# A nanobody against a YdhG-like protein, mutation by mutation

Picture a glutamate on a helix, a negative charge set between two leucines. It belongs to our target, a YdhG-like domain-containing protein from Actinomycetes, and our binder, a nanobody, began by gathering its loops around it. Nobody measured binding here; every structure and outcome came from a structure prediction model.

The target, possibly one domain of a longer protein: MNPEVQTLLARQSPAVAETAWRAVGLILELYPDAVVTVDGGDIGFGSGTGYRGLVFVLSPHTSWVTLGLANGATLPDPSGLLQGKGKVHRHVKLHTPSDVDRPALRAVMGEALARQA

The starting nanobody: DVQLVESGGGVVQPGGSLRLSCVASGYTFGLGAMGWYRQAPGKEREKVAHIIRSGLAYYADSAKGRFTISRDESKNTVYLQMNSLRPEDTAAYYCRAFDRDRIVDYWGQGTLVTVSS

A model of the two together, with the target as the first chain:
């Protein structure tokens, strides 16, 4: 595990840290070979360092965690989970660990990985 | 702790088949992903395939169409069926398991596969 992740999440409230760690677990279950980077308070998951090849980004906030899908705009989203208006990026707000466990979230994240592979 | 024991390696001719098995034991409650990696002499370890608890499988390009990963939850066992083997498939094959709740990887000691005429 990149030690900067532990440092970053230790600065968050216990509730936000719990949600973030659950999201890290989900991402690494789906994408076990991810290169994990920390930049400017965000945790990146992709094929290289920085923004190169990013698939997922976690951004802790005061009371939620944003899960970003770097190429989320083309993904099927039958449950209406994805937010954002840009050409490429989409995101989901995760307020509790149970938001991470939603099957619809896992499904859209799996599709993101399948299209990148 | 989790222990992983691989079996099924051996020597085969090009075009042959092998089935690898990996049995997980110990505290297996949190294992969300299991998979196979390989390392040829002088090369970095690379993913071959992995499978998540829902049964969804992901393959490296070199494995697609020739290898099939499967998982038996009742036996805590993951399999890799390798068909149409080629000399470049010669490697040590390692089982990996990811505990999604503890965010920790476990590795087996490996089983050797040699493909030679």
């Amino acid at each position: 595990m990149n030690p900067e992740v532990q440092t970053l999440l230790a600065r968050q409230s216990p509730a936000v840290a719990e949600t973030a760690w659950r999201a890290v677990g989900l991402i690494l279950e789906l994408y076990p070979d991810a290169v994990v980077t920390v930049d400017g308070g965000d945790i990146g998951f992709g094929s290289g360092t920085g923004y190169r090849g990013l698939v997922f980004v976690l951004s802790p906030h005061t009371s939620w965690v944003t899960l970003g899908l770097a190429n989320g705009a083309t993904l099927p989203d039958p449950s209406g989970l994805l937010q954002g208006k840009g050409k490429v990026h989409r995101h989901v707000k995760l307020h509790t660990p149970s938001d991470v466990d939603r099957p619809a979230l896992r499904a859209v994240m799996g599709e993101a990985l399948a299209r990148q592979a | 702790d989790v222990q992983l024991v691989e079996s099924g390696g051996g020597v085969v001719q090009p075009g042959g088949s092998l089935r690898l098995s990996c049995v997980a034991s110990g505290y297996t409650f949190g294992l969300g992903a299991m998979g196979w990696y390989r390392q040829a002499p002088g090369k970095e370890r690379e993913k071959v395939a992995h499978i998540i608890r829902s049964g969804l499988a992901y393959y490296a390009d070199s494995a697609k169409g020739r290898f099939t990963i499967s998982r038996d939850e009742s036996k805590n066992t993951v399999y890799l069926q390798m068909n149409s083997l080629r000399p470049e498939d010669t490697a040590a094959y390692y089982c990996r398991a990811f505990d999604r709740d503890r965010i920790v990887d476990y590795w087996g000691q490996g089983t050797l596969v040699t493909v030679s005429s």

Numbering runs sequentially along each chain, not by an antibody scheme. That glutamate was the target's E29, and the binder's A33, I52, F98 and R100 all lay against it. Nearby, the binder's Y37, K47 and R96 met the target's D33. Each variant was built on the best design so far, the baseline, and compared with it.

## 1. I52L/F98Y/R100K

We began with I52L/F98Y/R100K, and the predicted hold on the target became looser. The model could not place this variant reliably. All three original residues, I52 in CDR2 and F98 and R100 in CDR3, had touched the target's E29, and R100 had formed salt bridges with the target's E29 and D101. Lysine keeps the charge but lacks arginine's broad hydrogen-bonding head, which may have mattered. The baseline stayed.

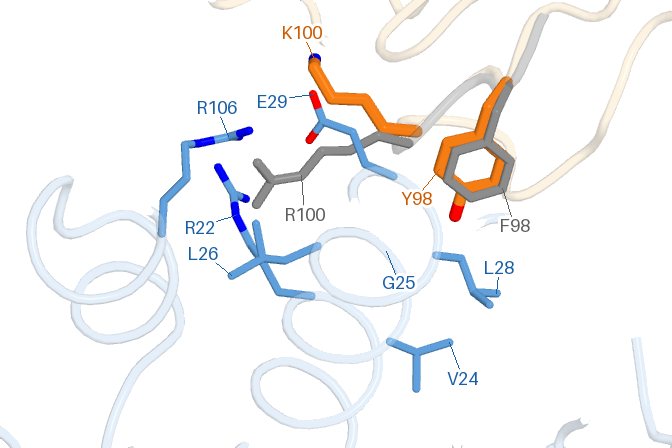
R100K and F98Y overlaid on the earlier pose near the target's G25, L28 and E29, with old side chains gray, new ones orange and target residues blue. Here and below, any dashes link polar atoms that lie close in one sampled model; the text follows the consensus of the predictions, so the two can differ.

## 2. G32R/R96V

Incorporating G32R/R96V reduced predicted affinity, again leaving the pose uncertain. In CDR1, a bulky arginine replaced a glycine that had just grazed the target's E29. In CDR3, valine could supply neither R96's salt bridge to the target's D33 nor its hydrogen bond to the backbone of the target's P32. Either mutation could have been responsible, and neither was kept.

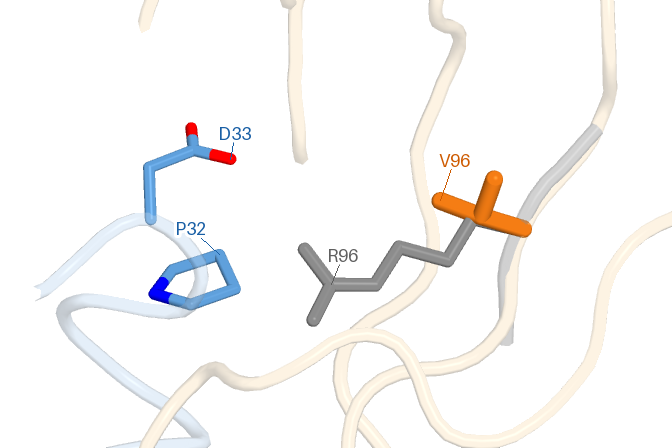
R96V overlaid on the earlier pose beside the target's P32 and D33.

## 3. R53T

R53T, in CDR2, had a roughly neutral influence on predicted binding. Arginine had scarcely reached the target's E29, whereas threonine nestled against it and hydrogen-bonded to both E29 and the target's R106. Meanwhile, the binder's I103 lost touch with the target's V24. Notice that new hydrogen bonds did not guarantee a gain. The baseline stayed.

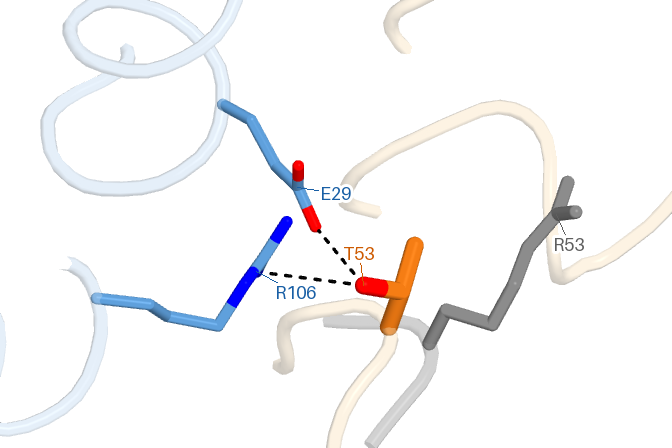
R53T with the target's E29 and R106.

## 4. G32S

G32S yielded a binder predicted to be about equivalent to the baseline. Serine rested against the target's E29 where glycine had only brushed it, but the binder's neighboring A33 lost its contact with that glutamate. It looked like an even trade, and it was not carried forward.

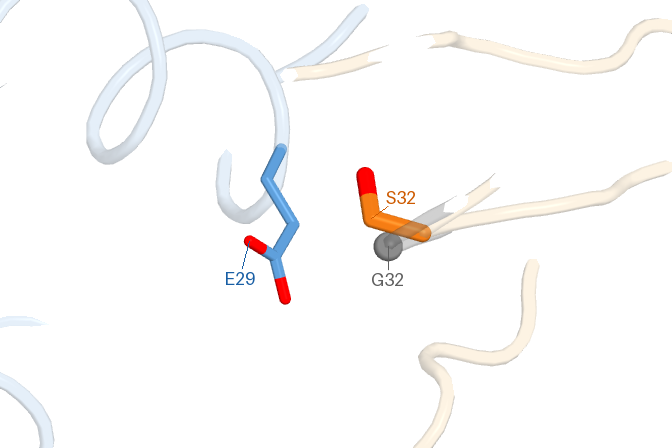
G32S beside the target's E29.

## 5. S54D/L56M

With S54D/L56M engineered into CDR2, the target was predicted to find the nanobody a tighter partner. Neither old residue had made a steady contact, and nor did the methionine. The aspartate, however, formed a salt bridge with the target's R106. That charge pairing was the likelier explanation, although the mutations were not tested separately. This variant became the baseline.

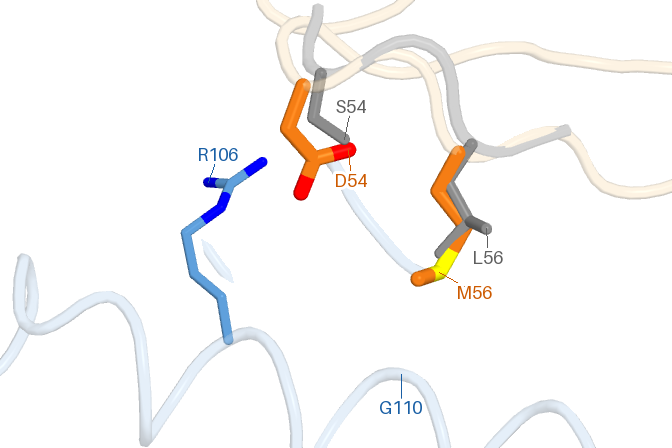
S54D and L56M with the target's R106 and G110.

## 6. Y58F

The next change was Y58F, and the predicted hold became much tighter. This CDR2 tyrosine had only skimmed the target's L30, G110 and L113; phenylalanine settled against both leucines. The two side chains differ by just a hydroxyl, which is costly to bury without a partner, so removing it probably let the ring sit on this greasy patch. F58 joined the baseline.

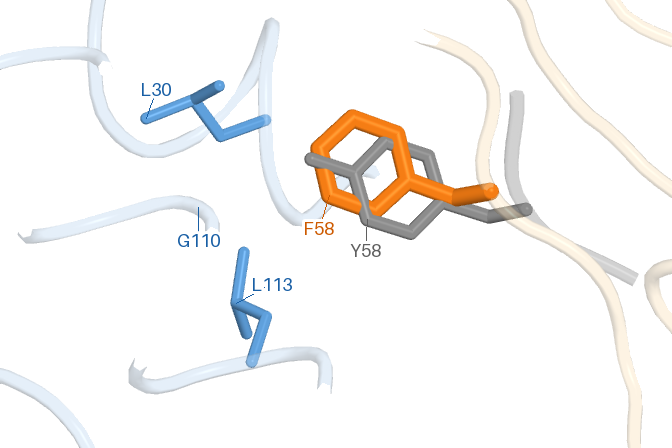
Y58F with the target's L30, G110 and L113.

## 7. I52T/R102L/I103L

Incorporating I52T/R102L/I103L lowered predicted affinity. Threonine kept isoleucine's contacts with the target's E29 and L30, and position 102 made no steady contact either way. But at 103 in CDR3, isoleucine had covered the target's W21, V24 and G25, and leucine reached only W21. The binder's H50 also lost its hydrogen bond to the E29 backbone. Poorer fit at 103 was a plausible cause, and the baseline stayed.

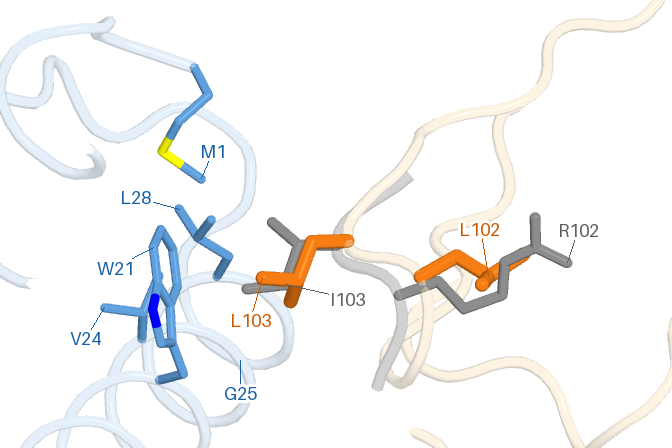
I103L and R102L with the target's W21, V24 and G25.

## 8. G32E/F58L

G32E/F58L strongly disfavored binding in the prediction, and no dependable pose emerged. Glutamate at 32 would bring a negative charge close to the target's E29, while leucine at 58 gave up the flat ring that had rested on the target's L30 and L113. Repulsion, lost packing or both could explain it. Neither mutation was kept.

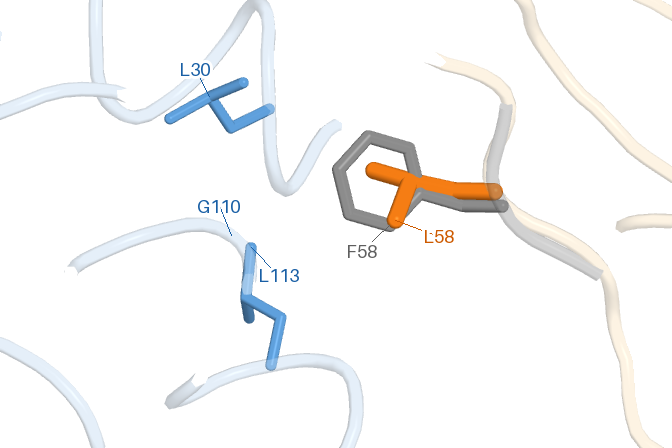
F58L with the target's L30, G110 and L113.

## 9. R53K/F98W

R53K/F98W yielded a far looser binder in the model. R53 had by now formed a backbone hydrogen bond with the target's E29, which lysine hardly touched. Tryptophan still lay against the target's L28 and E29, as phenylalanine had, but the binder's H50 lost its bond to E29, R100 its packing against E29, and I103 its contact with the target's G25. Perhaps the larger ring pushed its neighbors away. The baseline stayed.

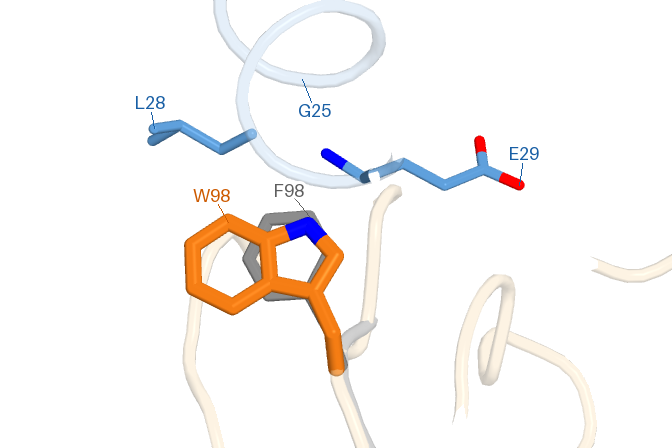
F98W with the target's G25, L28 and E29.

## 10. G32A/M56L

Given G32A/M56L, the target was predicted to find the nanobody a looser partner. Alanine gained contact with the target's E29, but leucine lost methionine's faint touch on the target's G110, and H50's bond to the E29 backbone disappeared. These modest shifts did not single out a cause, and both mutations were dropped.

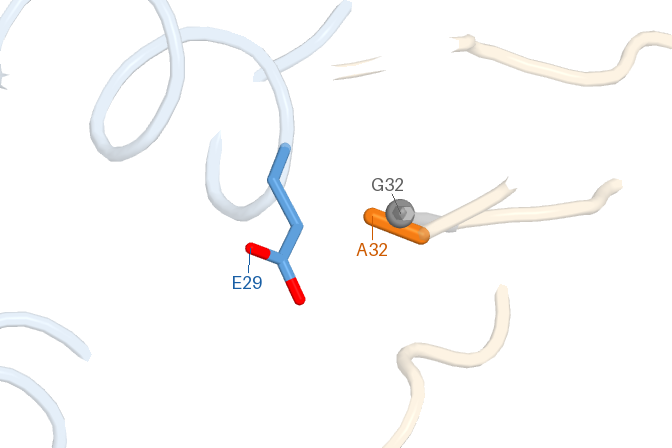
G32A beside the target's E29.

## 11. D54P/F58D/F98L

Then came D54P/F58D/F98L, and the predicted hold was much looser, with no trustworthy pose. Proline removed the charge that had paired with the target's R106. Aspartate put a charge where F58 had met the target's leucines, and leucine replaced the ring lying over the target's L28 and E29. Any of these could have hurt. The baseline stayed.

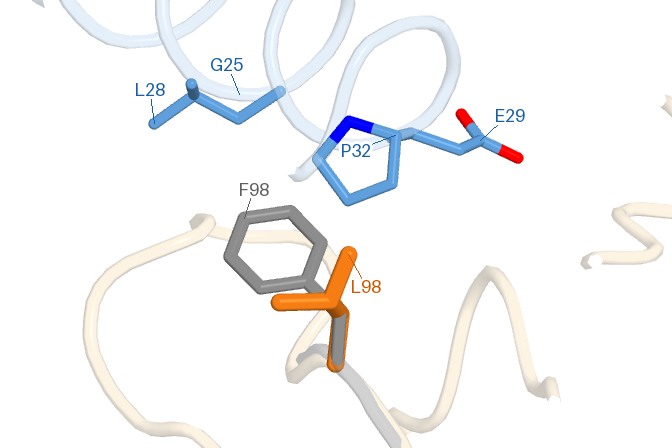
F98L overlaid on the earlier pose with the target's G25, L28, E29 and P32.

## 12. F58V/R96I/R100N

Incorporating F58V/R96I/R100N sharply reduced predicted affinity and left the placement unresolved. Valine offered less surface for the target's L30 and L113, and isoleucine replaced the arginine touching the target's P32. Asparagine, short and neutral, could not reproduce R100's salt bridges to the target's E29 and D101. The loss belonged to the whole set, which was discarded.

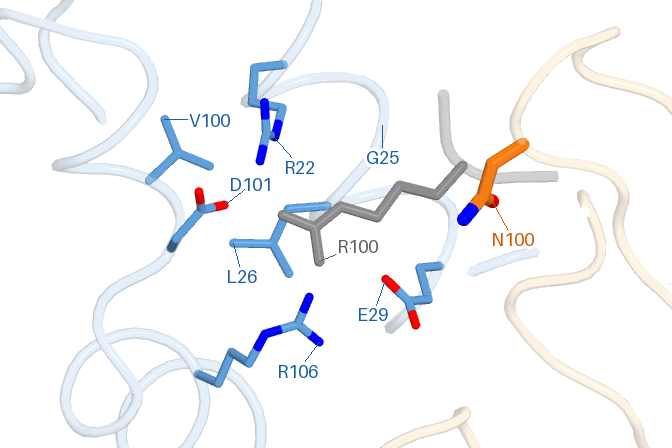
R100N with the target's G25, L26, E29 and D101.

## 13. R96V

R96V, this time alone, strongly disfavored predicted binding, and the model found no convincing pose. In this baseline, R96 had simply leaned on the target's P32, so its contacts did not explain so large an effect. Its length or charge may have supported the CDR3 loop, or suited the target's acidic D33 nearby. Arginine stayed.

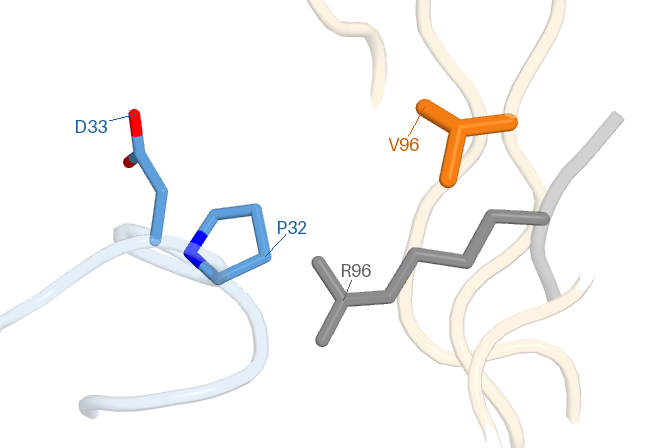
R96V with the target's P32 and D33.

## 14. A33L/R100P

A33L/R100P produced a binder predicted to be much looser. Leucine in CDR1 kept alanine's contact with the target's E29 and added the target's P32. Proline still touched the target's G25 and E29, but gave up L26 and the salt bridges, and H50's bond to the E29 backbone went too. Extra packing apparently could not replace the charge pairing, though leucine may have done harm itself. The baseline stayed.

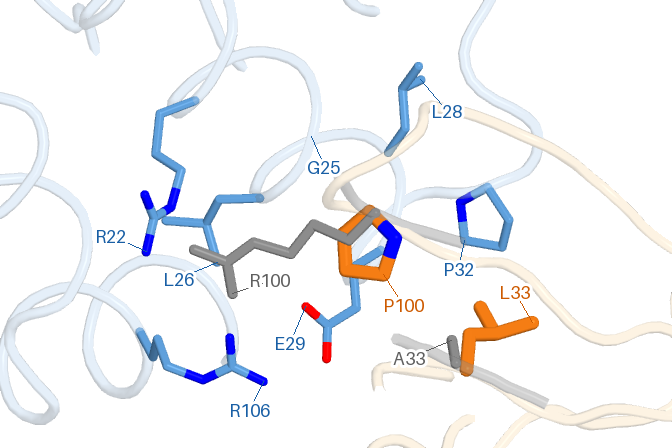
R100P and A33L with the target's G25, L26, E29 and P32.

## 15. H50M

With H50M in CDR2, the target was predicted to find the nanobody a far looser partner. Histidine had hydrogen-bonded to the backbone of the target's E29 and L30 and touched P32; methionine merely lay against E29 and L30. The interface rearranged: among other shifts, the binder's R45 gained a salt bridge to the target's D33 while Y37 lost its hydrogen bond there. Histidine's bonds had probably fixed the nanobody's position, and H50 stayed.

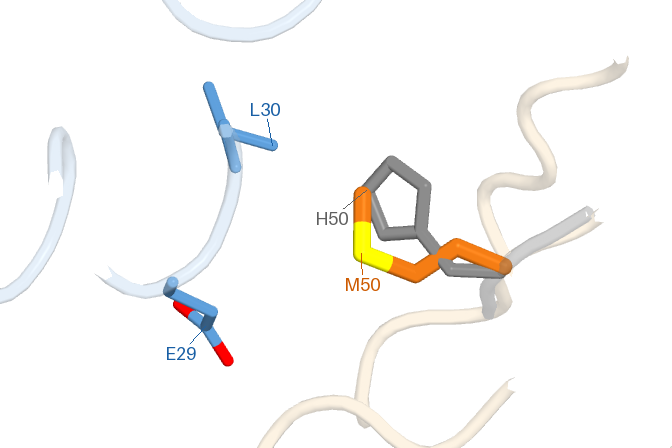
H50M with the target's E29 and L30, the old binder overlaid on the new pose.

## 16. R96Y/R100W/I103W

The change here was R96Y/R100W/I103W, and the predicted hold loosened greatly, leaving no credible pose. CDR3 lost the arginine beside the target's P32, the arginine paired with the target's E29 and D101, and the isoleucine fitted against the target's W21, V24 and G25. Large aromatics probably brought crowding as well as lost charge. None was kept.

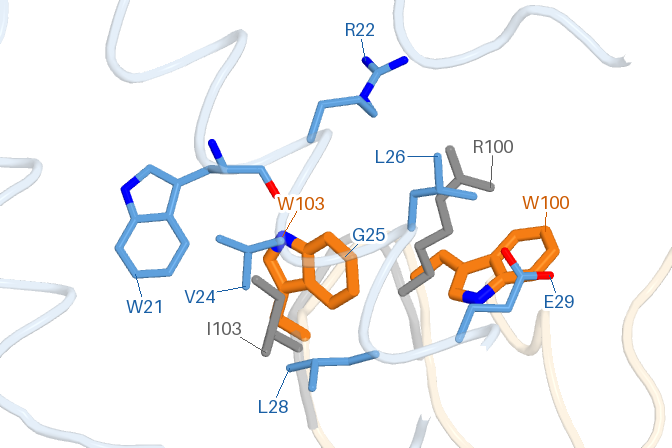
R100W and I103W overlaid on the earlier pose with the target's W21, V24, G25 and E29.

## 17. F58Y/I103V

Incorporating F58Y/I103V cut predicted affinity sharply. Tyrosine lost phenylalanine's steady contact with the target's L30 and L113, mirroring variant 6. The shorter valine kept the target's W21 but lost V24 and G25, and H50's bonds to the target's backbone vanished. The restored hydroxyl was a strong suspect, though valine may have contributed. The baseline stayed.

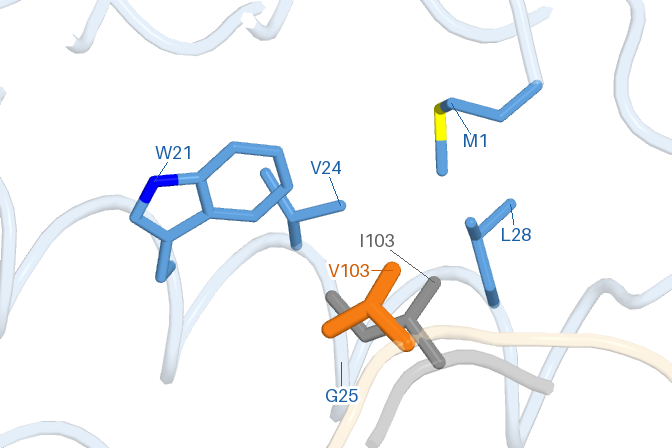
I103V with the target's W21, V24 and G25.

## 18. G32K/R96Q

G32K/R96Q heavily disfavored binding in the model, which could not settle on a pose. Lysine might have complemented the target's E29, but it put a long side chain where glycine had none. Glutamine removed the charge from the position beside the target's P32. Recalling R96V, losing that arginine may have been enough. Both mutations were dropped.

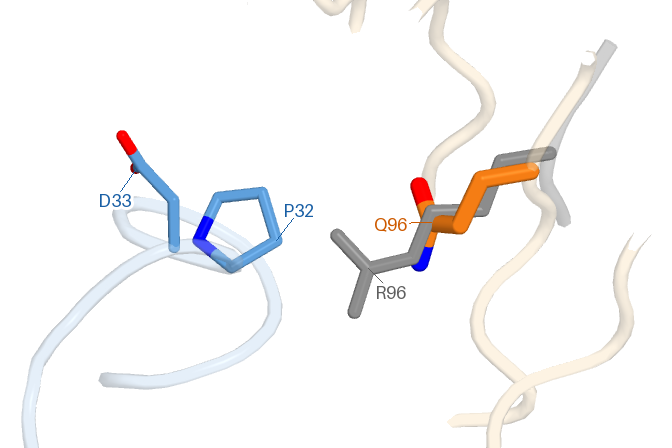
R96Q with the target's P32 and D33.

## 19. G32S/I52T/D99N

G32S/I52T/D99N yielded a tighter binder in the prediction. Serine firmed up glycine's glancing contact with the target's E29, while threonine kept E29 but let go of the target's L30. Position 99 in CDR3 made no steady contact before or after, yet the binder's D101 gained a salt bridge with the target's R22. Removing a negative charge may have repositioned that loop, but no variant isolated D99N. All three mutations entered the baseline.

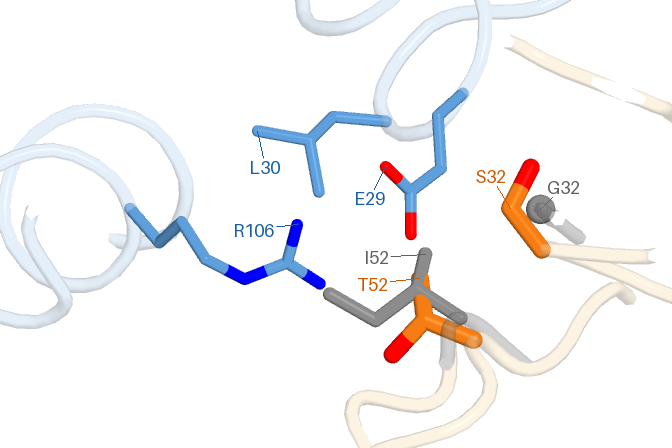
I52T and G32S with the target's E29, L30 and R106.

## What this target wanted

That variant was the overall best. It carried G32S/I52T/S54D/L56M/Y58F/D99N, had a confidently modelled interface, and was predicted to bind far better than the start.

The final nanobody: DVQLVESGGGVVQPGGSLRLSCVASGYTFGLSAMGWYRQAPGKEREKVAHITRDGMAFYADSAKGRFTISRDESKNTVYLQMNSLRPEDTAAYYCRAFNRDRIVDYWGQGTLVTVSS

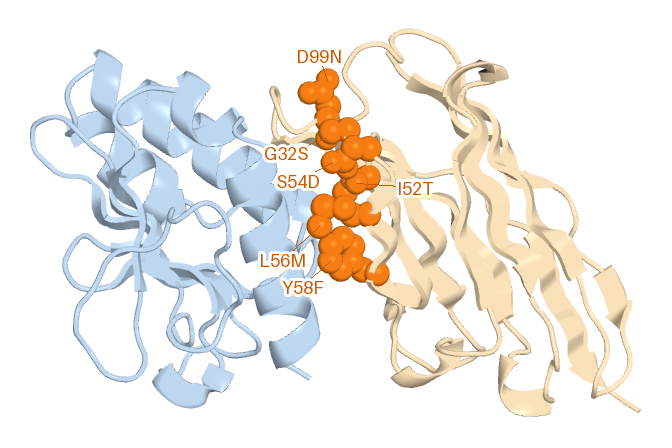
The final complex, with the target pale blue, the binder pale orange and side chains differing from the start as orange spheres.

So what should you take home? The clearest single mutations showed that the predictions favored phenylalanine at binder position 58, against the target's L30 and L113; histidine at 50, bonding to the target's backbone at E29 and L30; and arginine at 96, even though it made no steady contact in the final model.

With less certainty, because these positions changed in groups, they favored arginine at 100 for the target's E29 and D101, aspartate at 54 for its R106, phenylalanine at 98 over its L28 and E29, and isoleucine at 103 against its W21, V24 and G25. Serine at 32 and threonine at 52 fitted beside E29. Left unchanged throughout, the binder's framework residues Y37 and K47 held the target's D33, and the binder's D101 came to pair with the target's R22.

The predictions argued against a hydroxyl on the ring at 58, methionine at 50 and losing either arginine at 96 or 100. More tentatively, they disfavored long charged side chains at 32 and reshaping 98 or 103. Overall, they favored close-fitting nonpolar side chains on the target's greasy patches, with complementary charges and backbone hydrogen bonds around them.